How does a small protein grip a surface that is greasy in the middle and charged at the edges? The target, a carboxymuconolactone decarboxylase family protein from Methanonatronarchaeum, offers a helical face of hydrocarbon side chains and small residues, bordered by lysines, arginines and glutamates. Our 93-residue minibinder meets it mainly through its third helix, with the second and fourth alongside. All structures and binding changes here come from computation, not from the lab.

Target sequence: MSLSEKEKELVAIGASIGSNCVPCIKHHVKKARELGLQTEKIERAIKISKRIKQVSNGKVSEAALEQLKKDER

Starting binder, our first lead: SVDVKNITEDELADLIFEFVSLTLKGELDSPEAQKLMDKIDKGLEKYGVSEGYSAPSVLAAALAVIDAYDIEDPEEQRKVIKKVLEYIIKMAQ

Backbone model:
Amino acid sequence: MSLSEKEKELVAIGASIGSNCVPCIKHHVKKARELGLQTEKIERAIKISKRIKQVSNGKVSEAALEQLKKDER
Amino acid sequence: SVDVKNITEDELADLIFEFVSLTLKGELDSPEAQKLMDKIDKGLEKYGVSEGYSAPSVLAAALAVIDAYDIEDPEEQRKVIKKVLEYIIKMAQ
């Protein structure tokens, strides 16, 4: 059993935000609306994807700080 | 814990399920969730899902489906996660 077309567009929205691809997000939001996904569902997908991205960015920042400490002098 | 070097797709899906569960409980910032993200990222590298599809992208994709459709049954969440993971691995080929 494969993903529905609506589910595939939600996957693409999550991946587009995760990869910081502006042309991708514009395309997939437009396509999701054309398929009949409600604006509220699209907004929820964007919101949760942004939260994950924010946590990932925090992890990158921490890794950078830890690397600086390893051979600090 | 799970051996990431020999991780199966099912084991990787189980890690993603754990992360999804923590996120839905509001524990996305927890040390446990962060450790899972690291393991998932390393597991995805094994399946060629890297550079264009990092763990944040895959986790966002899975959560986007589960949250948008209010999928609350853990067994159904696991099935969706497996489908999403298979799809992303196929797209990375």
């Amino acid at each position: 059993m494969s993903l529905s077309e609506k589910e595939k567009e939600l996957v693409a929205i999550g991946a587009s935000i995760g990869s910081n691809c502006v042309p991708c997000i514009k395309h997939h939001v437009k396509k999701a609306r054309e398929l009949g996904l409600q604006t509220e569902k699209i907004e929820r997908a964007i919101k949760i994807s942004k939260r994950i991205k924010q946590v990932s960015n925090g992890k990158v920042s921490e890794a950078a700080l830890e690397q600086l400490k390893k051979d600090e002098r | 814990s799970v051996d990431v070097k020999n991780i199966t797709e099912d084991e990787l899906a189980d890690l993603i399920f754990e992360f999804v569960s923590l996120t839905l409980k509001g524990e996305l910032d927890s040390p446990e969730a962060q450790k899972l993200m690291d393991k998932i990222d390393k597991g995805l590298e094994k399946y060629g899902v890297s550079e264009g599809y990092s763990a944040p992208s895959v986790l966002a994709a899975a959560l986007a489906v589960i949250d948008a459709y209010d999928i609350e049954d853990p067994e159904e969440q696991r099935k969706v996660i497996k489908k999403v993971l298979e799809y992303i691995i196929k797209m990375a080929q």

Round 1 puts phenylalanine in place of the binder's Gln34 and arginine in place of Leu59. The binder is predicted to hold the target far more loosely. Phe34 still rests against target Lys59, but Arg59 only grazes target Ile52, which leucine packed against, and binder Leu28 loses target Arg51 and Ile52. A charge beside that hydrophobic patch may be costly, though either swap could contribute.

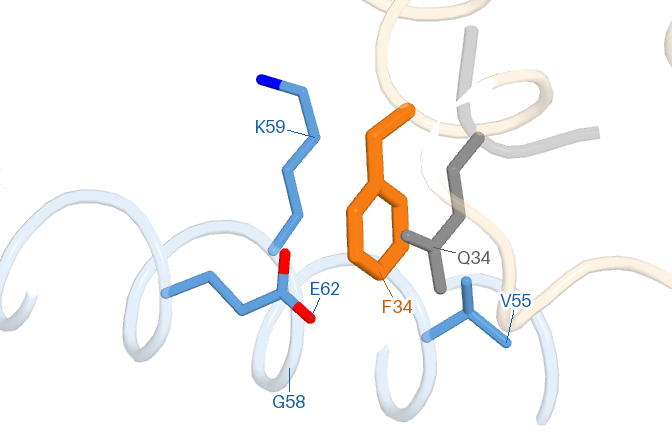
Phenylalanine in place of binder Gln34, near target Val55, Lys59 and Glu62, with the old side chain gray, the new one orange and target residues blue. Each close-up shows one of several predicted models, with close polar atoms joined by dashes; a bond that most other predictions lack is treated as absent in the text.

In round 2, with lysine in place of Ala64 in the third helix, the binder loses much of its predicted affinity. Alanine sat against target Leu10 and Ala45, while the lysine variant has no reliable bound arrangement. A long, charged side chain probably cannot fit there.

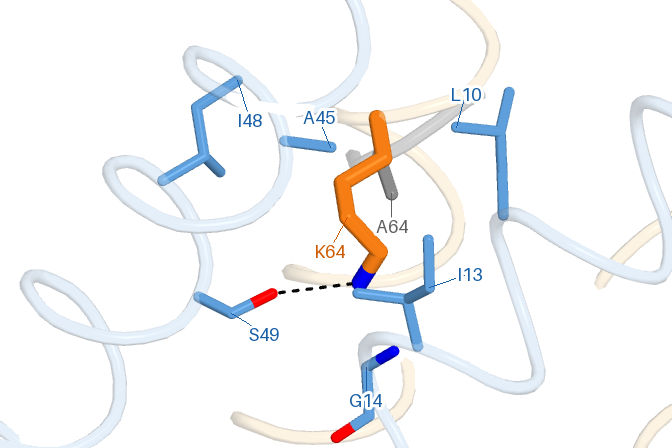
Lysine in place of binder Ala64, with target Leu10, Ala45 and Ser49.

Round 3, phenylalanine in place of Leu63 and proline in place of Val84, is expected to leave the binder far less able to bind. Leu63 covered target Ile48 and Ile52, and Val84 covered target Leu3 and Val11. The complex can no longer be modelled with confidence. The ring may crowd its neighbors, or proline may disrupt the fourth helix.

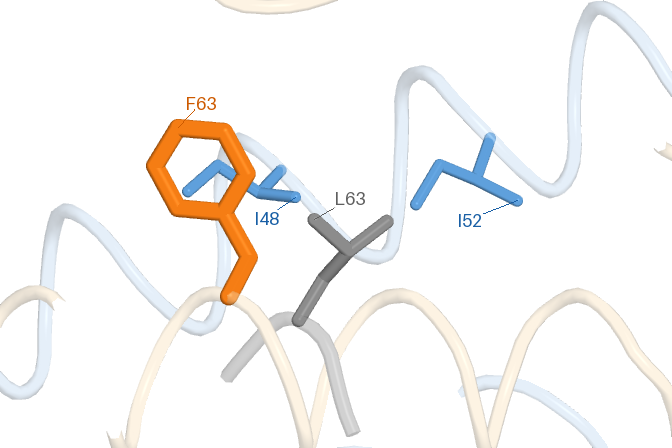
Phenylalanine in place of binder Leu63, with target Ile48 and Ile52.

Round 4, valine in place of Ala60 with isoleucine in place of Ala61, is computed to be strongly unfavorable. Ala60 lay against target Gly14 and Ser49, and Ala61 against target Val11. The binder's placement becomes uncertain, suggesting that branched side chains push these closely fitted helices apart.

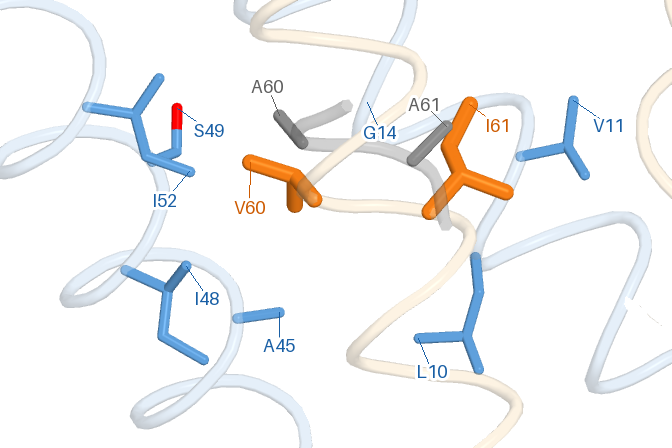
Valine and isoleucine in place of binder Ala60 and Ala61, with target Val11, Gly14 and Ser49.

Round 5 puts valine in place of Pro56, early in the third helix. The predicted outcome is a more stable complex. Proline touched target Ser56, whereas valine packs against target Ile52 and Lys53, although binder Tyr53 leaves target Ala15. A compact hydrophobic group plausibly suits isoleucine and the hydrocarbon stem of lysine. This variant becomes the current lead.

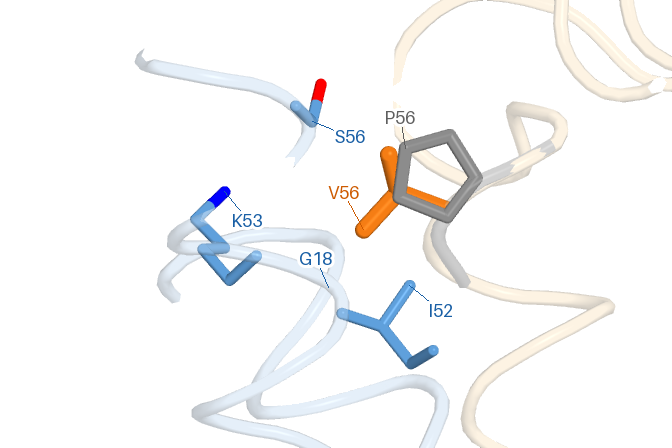
Valine in place of binder Pro56, with target Ile52, Lys53 and Ser56.

For round 6, our model estimates that glutamine in place of Asp38 and aspartate in place of Val56 diminish binding. Asp56 forms a salt bridge with target Lys53 and a hydrogen bond to target Ser56, but gives up valine's contact with target Ile52. Gln38, in the second helix, loses the salt bridge to target Lys59. The new polar contacts apparently do not repay these losses, so the current lead stands.

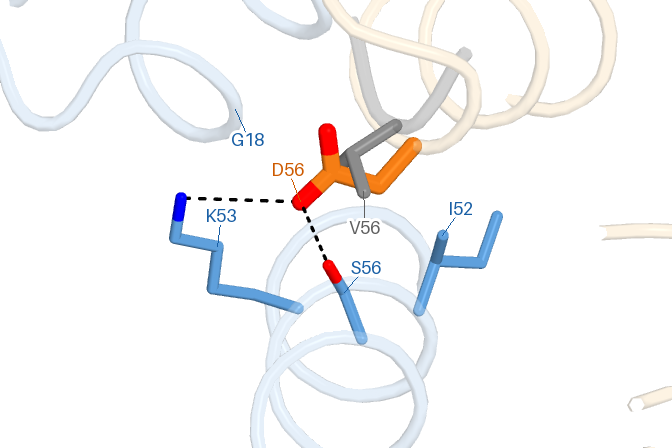
Aspartate in place of binder Val56, with target Ile52, Lys53 and Ser56.

After round 7, tyrosine in place of Gly52 and serine in place of Ala64, the binder is predicted to hold about as tightly as the current lead. Tyr52, in a loop, merely brushes target Ser19. Ser64 keeps alanine's packing and adds a hydrogen bond to target Ser49. Serine seems small enough to fit where lysine did not, but the pair is not carried forward.

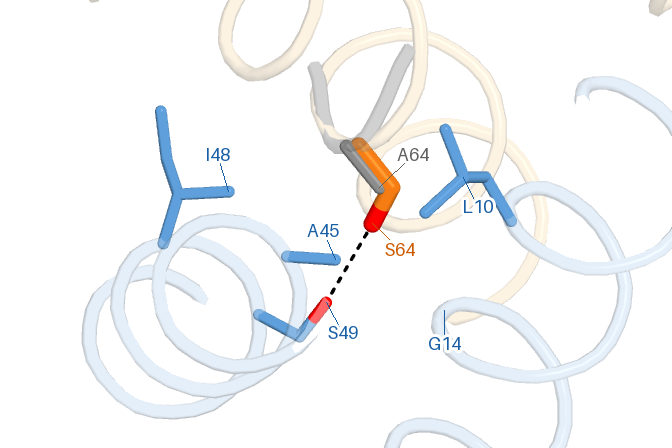
Serine in place of binder Ala64, with target Leu10, Ala45 and Ser49.

In round 8, the variant with tyrosine in place of Phe17 keeps its modelled affinity. Neither ring makes lasting contact with the target from this first-helix position, so the added hydroxyl presumably has little to act on. The lead keeps phenylalanine.

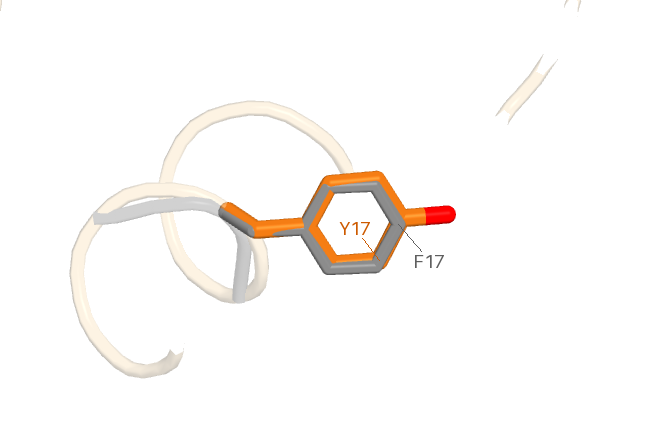
Tyrosine in place of binder Phe17, with no target residue close enough to draw.

Round 9, leucine in place of Met37, is expected to leave the binder less able to bind. From the second helix, methionine reached target Ser56 and Lys59, while leucine keeps only Lys59. Both are hydrophobic, so methionine's longer, more flexible chain may make the difference.

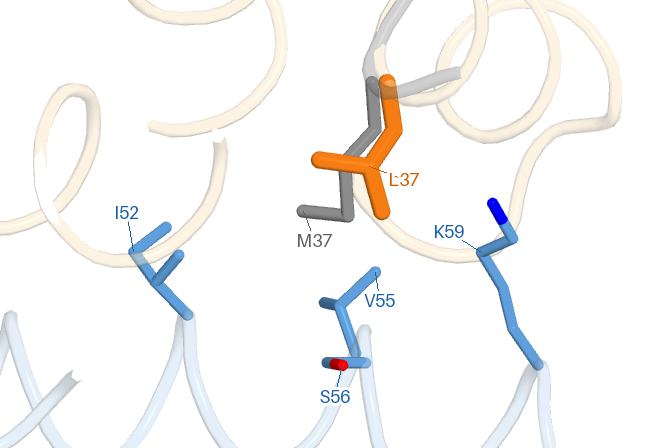
Leucine in place of binder Met37, with target Ser56 and Lys59.

In round 10, tyrosine in place of Phe19 with isoleucine in place of Val56 is predicted to be unfavorable. Both old residues packed against target Ile52. Now Tyr19, in the first helix, hardly reaches it, and Ile56 lies against target Lys53 and Ser56 instead. Poorer coverage of target Ile52 is a plausible cause, which cannot be assigned to either swap alone.

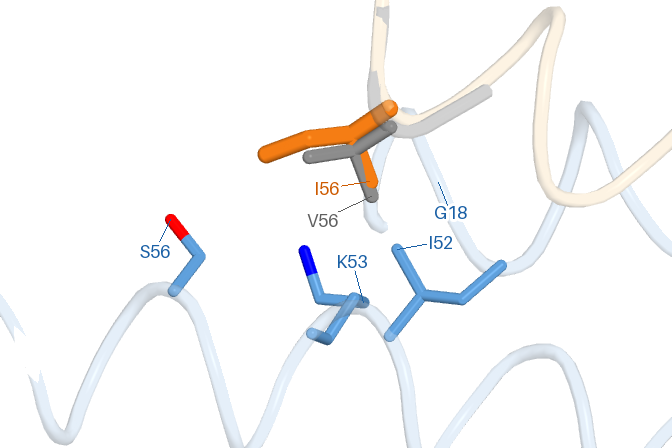
Isoleucine in place of binder Val56, with target Ile52, Lys53 and Ser56.

Round 11 puts isoleucine in place of Ala61 on its own. The computed outcome is a greatly destabilized complex. Isoleucine touches target Leu10 as well as Val11, but the binder shifts, separating its Ser57, Ala60 and Leu63 from target Ala15, Gly14 and Ile52, respectively. The extra bulk seems to act as a wedge, gaining contact locally while loosening the rest of the helix.

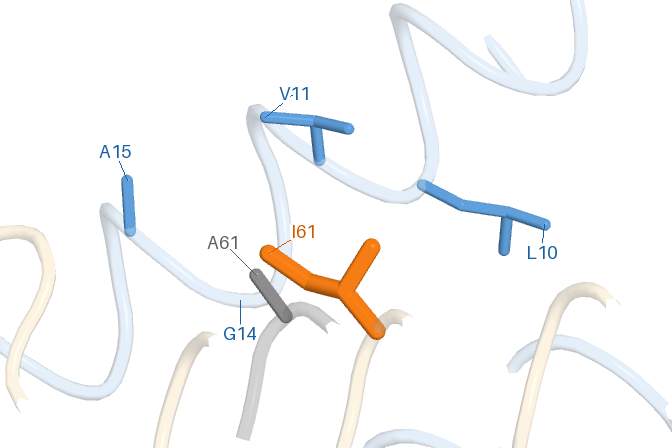
Isoleucine in place of binder Ala61, with target Leu10, Val11, Gly14 and Ala15.

For round 12, our model estimates that histidine in place of Tyr69 sharply diminishes binding. At the end of the third helix, tyrosine lay against target Leu10 and Lys41. Histidine instead hydrogen-bonds to target Glu7, while binder Asp67 loses its backbone hydrogen bond to target Arg44 and binder Asp70 its salt bridge to the same residue. The new polar partnership may pull this end out of position.

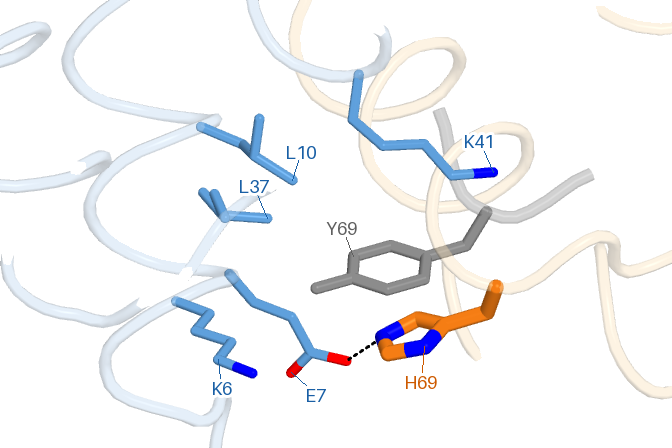
Histidine in place of binder Tyr69, with target Glu7, Leu10 and Lys41.

After round 13, leucine in place of Val56 and histidine in place of Ser57, the binder is predicted to hold far more loosely. Leu56 keeps target Ile52 but trades Lys53 for Ser56, and His57 meets target Gly18 where serine met Ala15. Binder Ala60 comes off target Gly14, suggesting that the larger pair props the helix away.

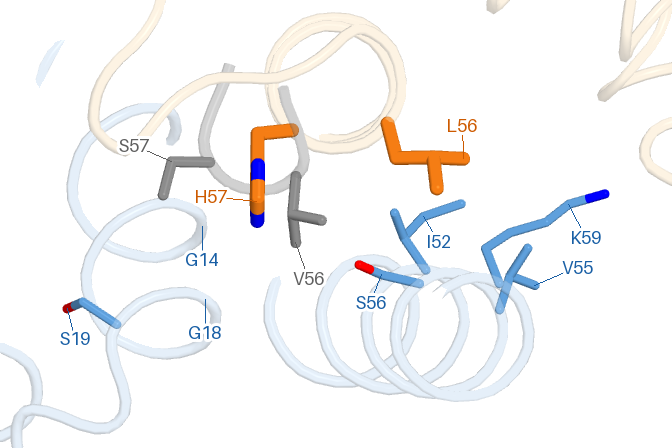
Leucine and histidine in place of binder Val56 and Ser57, with target Gly14, Gly18, Ile52 and Ser56.

In round 14, with threonine in place of Ala61 and tryptophan in place of Ala68, the binder loses much of its computed affinity. Thr61 adds a hydrogen bond to the backbone of target Leu10. Trp68 reaches target Leu37 but drops alanine's backbone hydrogen bond with target Lys41. As in round 11, binder Ala60 and Leu63 lose target Gly14 and Ile52, so crowding is a likely explanation.

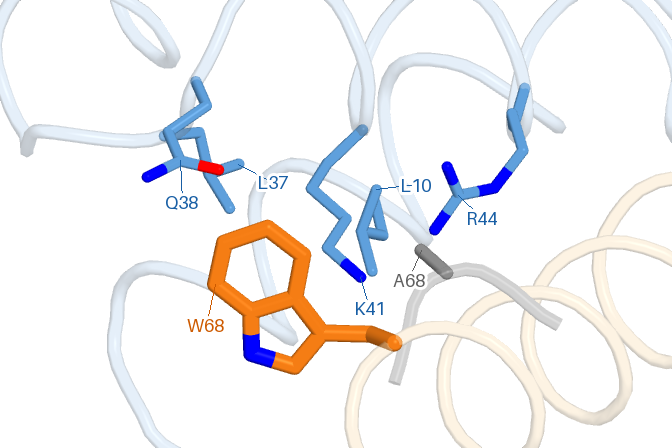
Tryptophan in place of binder Ala68, with target Leu37, Lys41 and Arg44.

Round 15, tyrosine in place of Leu59, is expected to leave the binder far less able to bind. In the current lead, leucine only skims target Ile52. Tyrosine packs against it, while binder Tyr69 loses target Lys41. These contacts do not explain so large a drop.

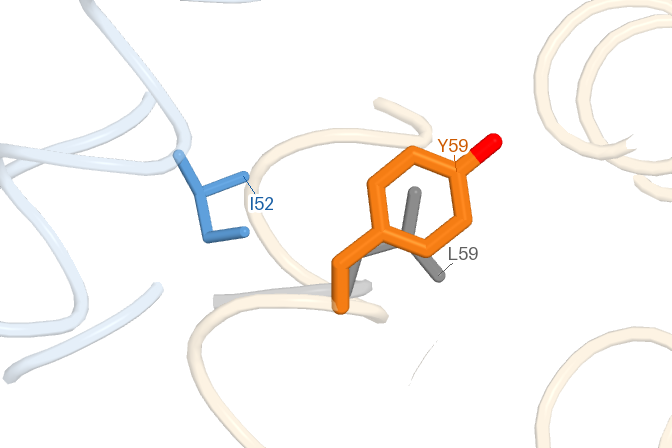
Tyrosine in place of binder Leu59, with target Ile52.

In round 16, serine in place of Asp38 with alanine in place of Val65 is predicted to be highly unfavorable. The salt bridge to target Lys59 disappears. Ala65 gives up valine's packing against target Glu7 and scarcely reaches target Leu10, and binder Val84 loses target Leu3. Trimming both side chains may remove support from two parts of the interface at once.

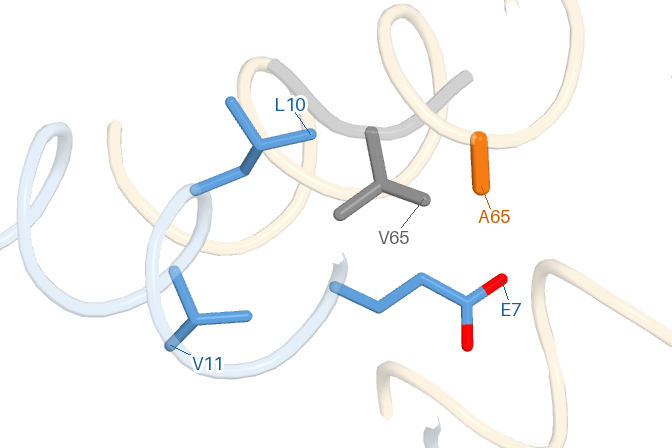
Alanine in place of binder Val65, with target Glu7, Leu10 and Val11.

Round 17 puts tyrosine in place of Gln34 and valine in place of Asp67. The modelled outcome is a more stable complex. Glutamine touched only target Lys59, but tyrosine spreads across target Val55, Gly58, Lys59 and Glu62. Val67 exchanges a salt bridge with target Arg44 for packing against that residue and target Ile48, which binder Thr23 now also touches. Broader packing appears to outweigh the lost charge pairing, though neither swap can take the credit alone. Both enter the current lead.

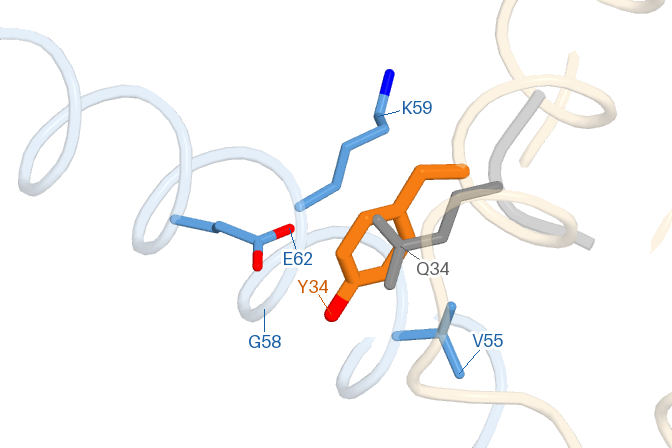
Tyrosine in place of binder Gln34, with target Val55, Gly58, Lys59 and Glu62.

For round 18, our model estimates that methionine in place of Thr23 does not appreciably change binding. Either side chain reaches from the first helix to target Ile48, and the longer one finds no new partner. The lead keeps threonine.

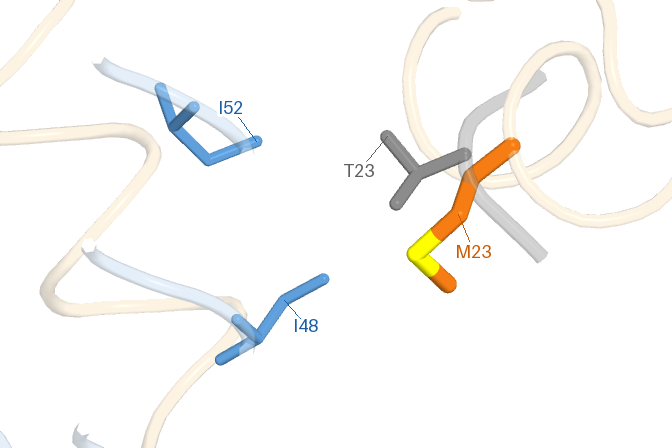
Methionine in place of binder Thr23, with target Ile48 and Ile52.

After round 19, methionine in place of Tyr53 and glycine in place of Tyr69, the binder is predicted to hold about as tightly as the current lead. Met53 reaches target Ala15 from a loop position that had no stable contact. Gly69 gives up target Leu10 and Lys41, but binder Val65 picks up the former and binder Asp70 forms a salt bridge with the latter. These gains may offset the missing ring. The pair is not kept.

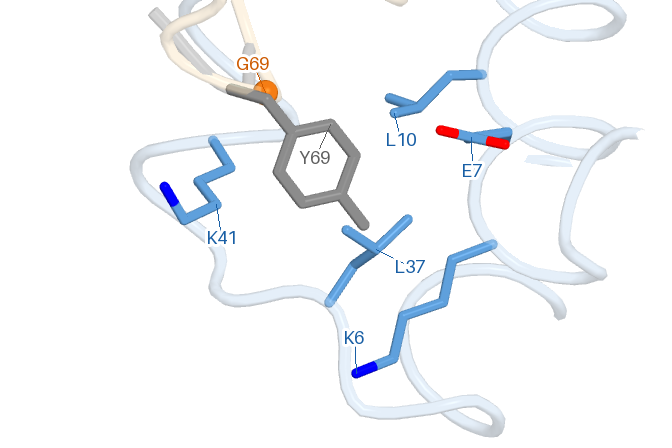
Glycine in place of binder Tyr69, with target Glu7, Leu10 and Lys41.

The best design overall is the lead from round 17, with tyrosine in place of Gln34, valine in place of Pro56 and valine in place of Asp67. Its interface is modelled with confidence, and it is predicted to bind far better than the starting binder.

Final binder: SVDVKNITEDELADLIFEFVSLTLKGELDSPEAYKLMDKIDKGLEKYGVSEGYSAVSVLAAALAVIVAYDIEDPEEQRKVIKKVLEYIIKMAQ

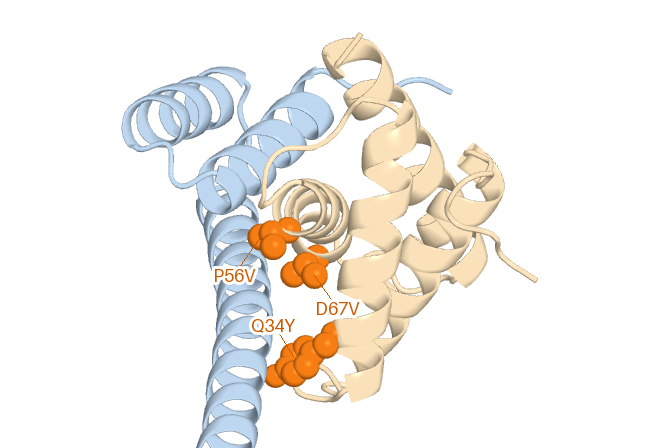
The final complex, with the target pale blue, the binder pale orange and the side chains that differ from the start as orange spheres.

The predictions favor a third helix that lies close to the target. That calls for small residues at binder positions 60, 61 and 64, facing target Gly14, Val11 and Ala45, with serine apparently tolerated at 64. Around them, the favored design has moderately sized hydrophobic groups: binder Val56 against target Lys53, Leu63 against target Ile48 and Ile52, and Val67 against target Arg44 and Ile48. Binder Val84, Tyr87 and Ile88 cover target Val11 from the fourth helix.

Toward the edge, the predictions favor keeping binder Tyr34 and Met37 along target Val55, and Asp38 paired with target Lys59. Variants that lost this salt bridge fared worse, although each carried a second swap. They argue against bulk or charge in the close-fitting center, arginine or tyrosine at binder position 59, and histidine at 69. Above all, they favor checking what a new contact costs elsewhere, since an added hydrogen bond or a larger side chain often came with lost packing along the helix.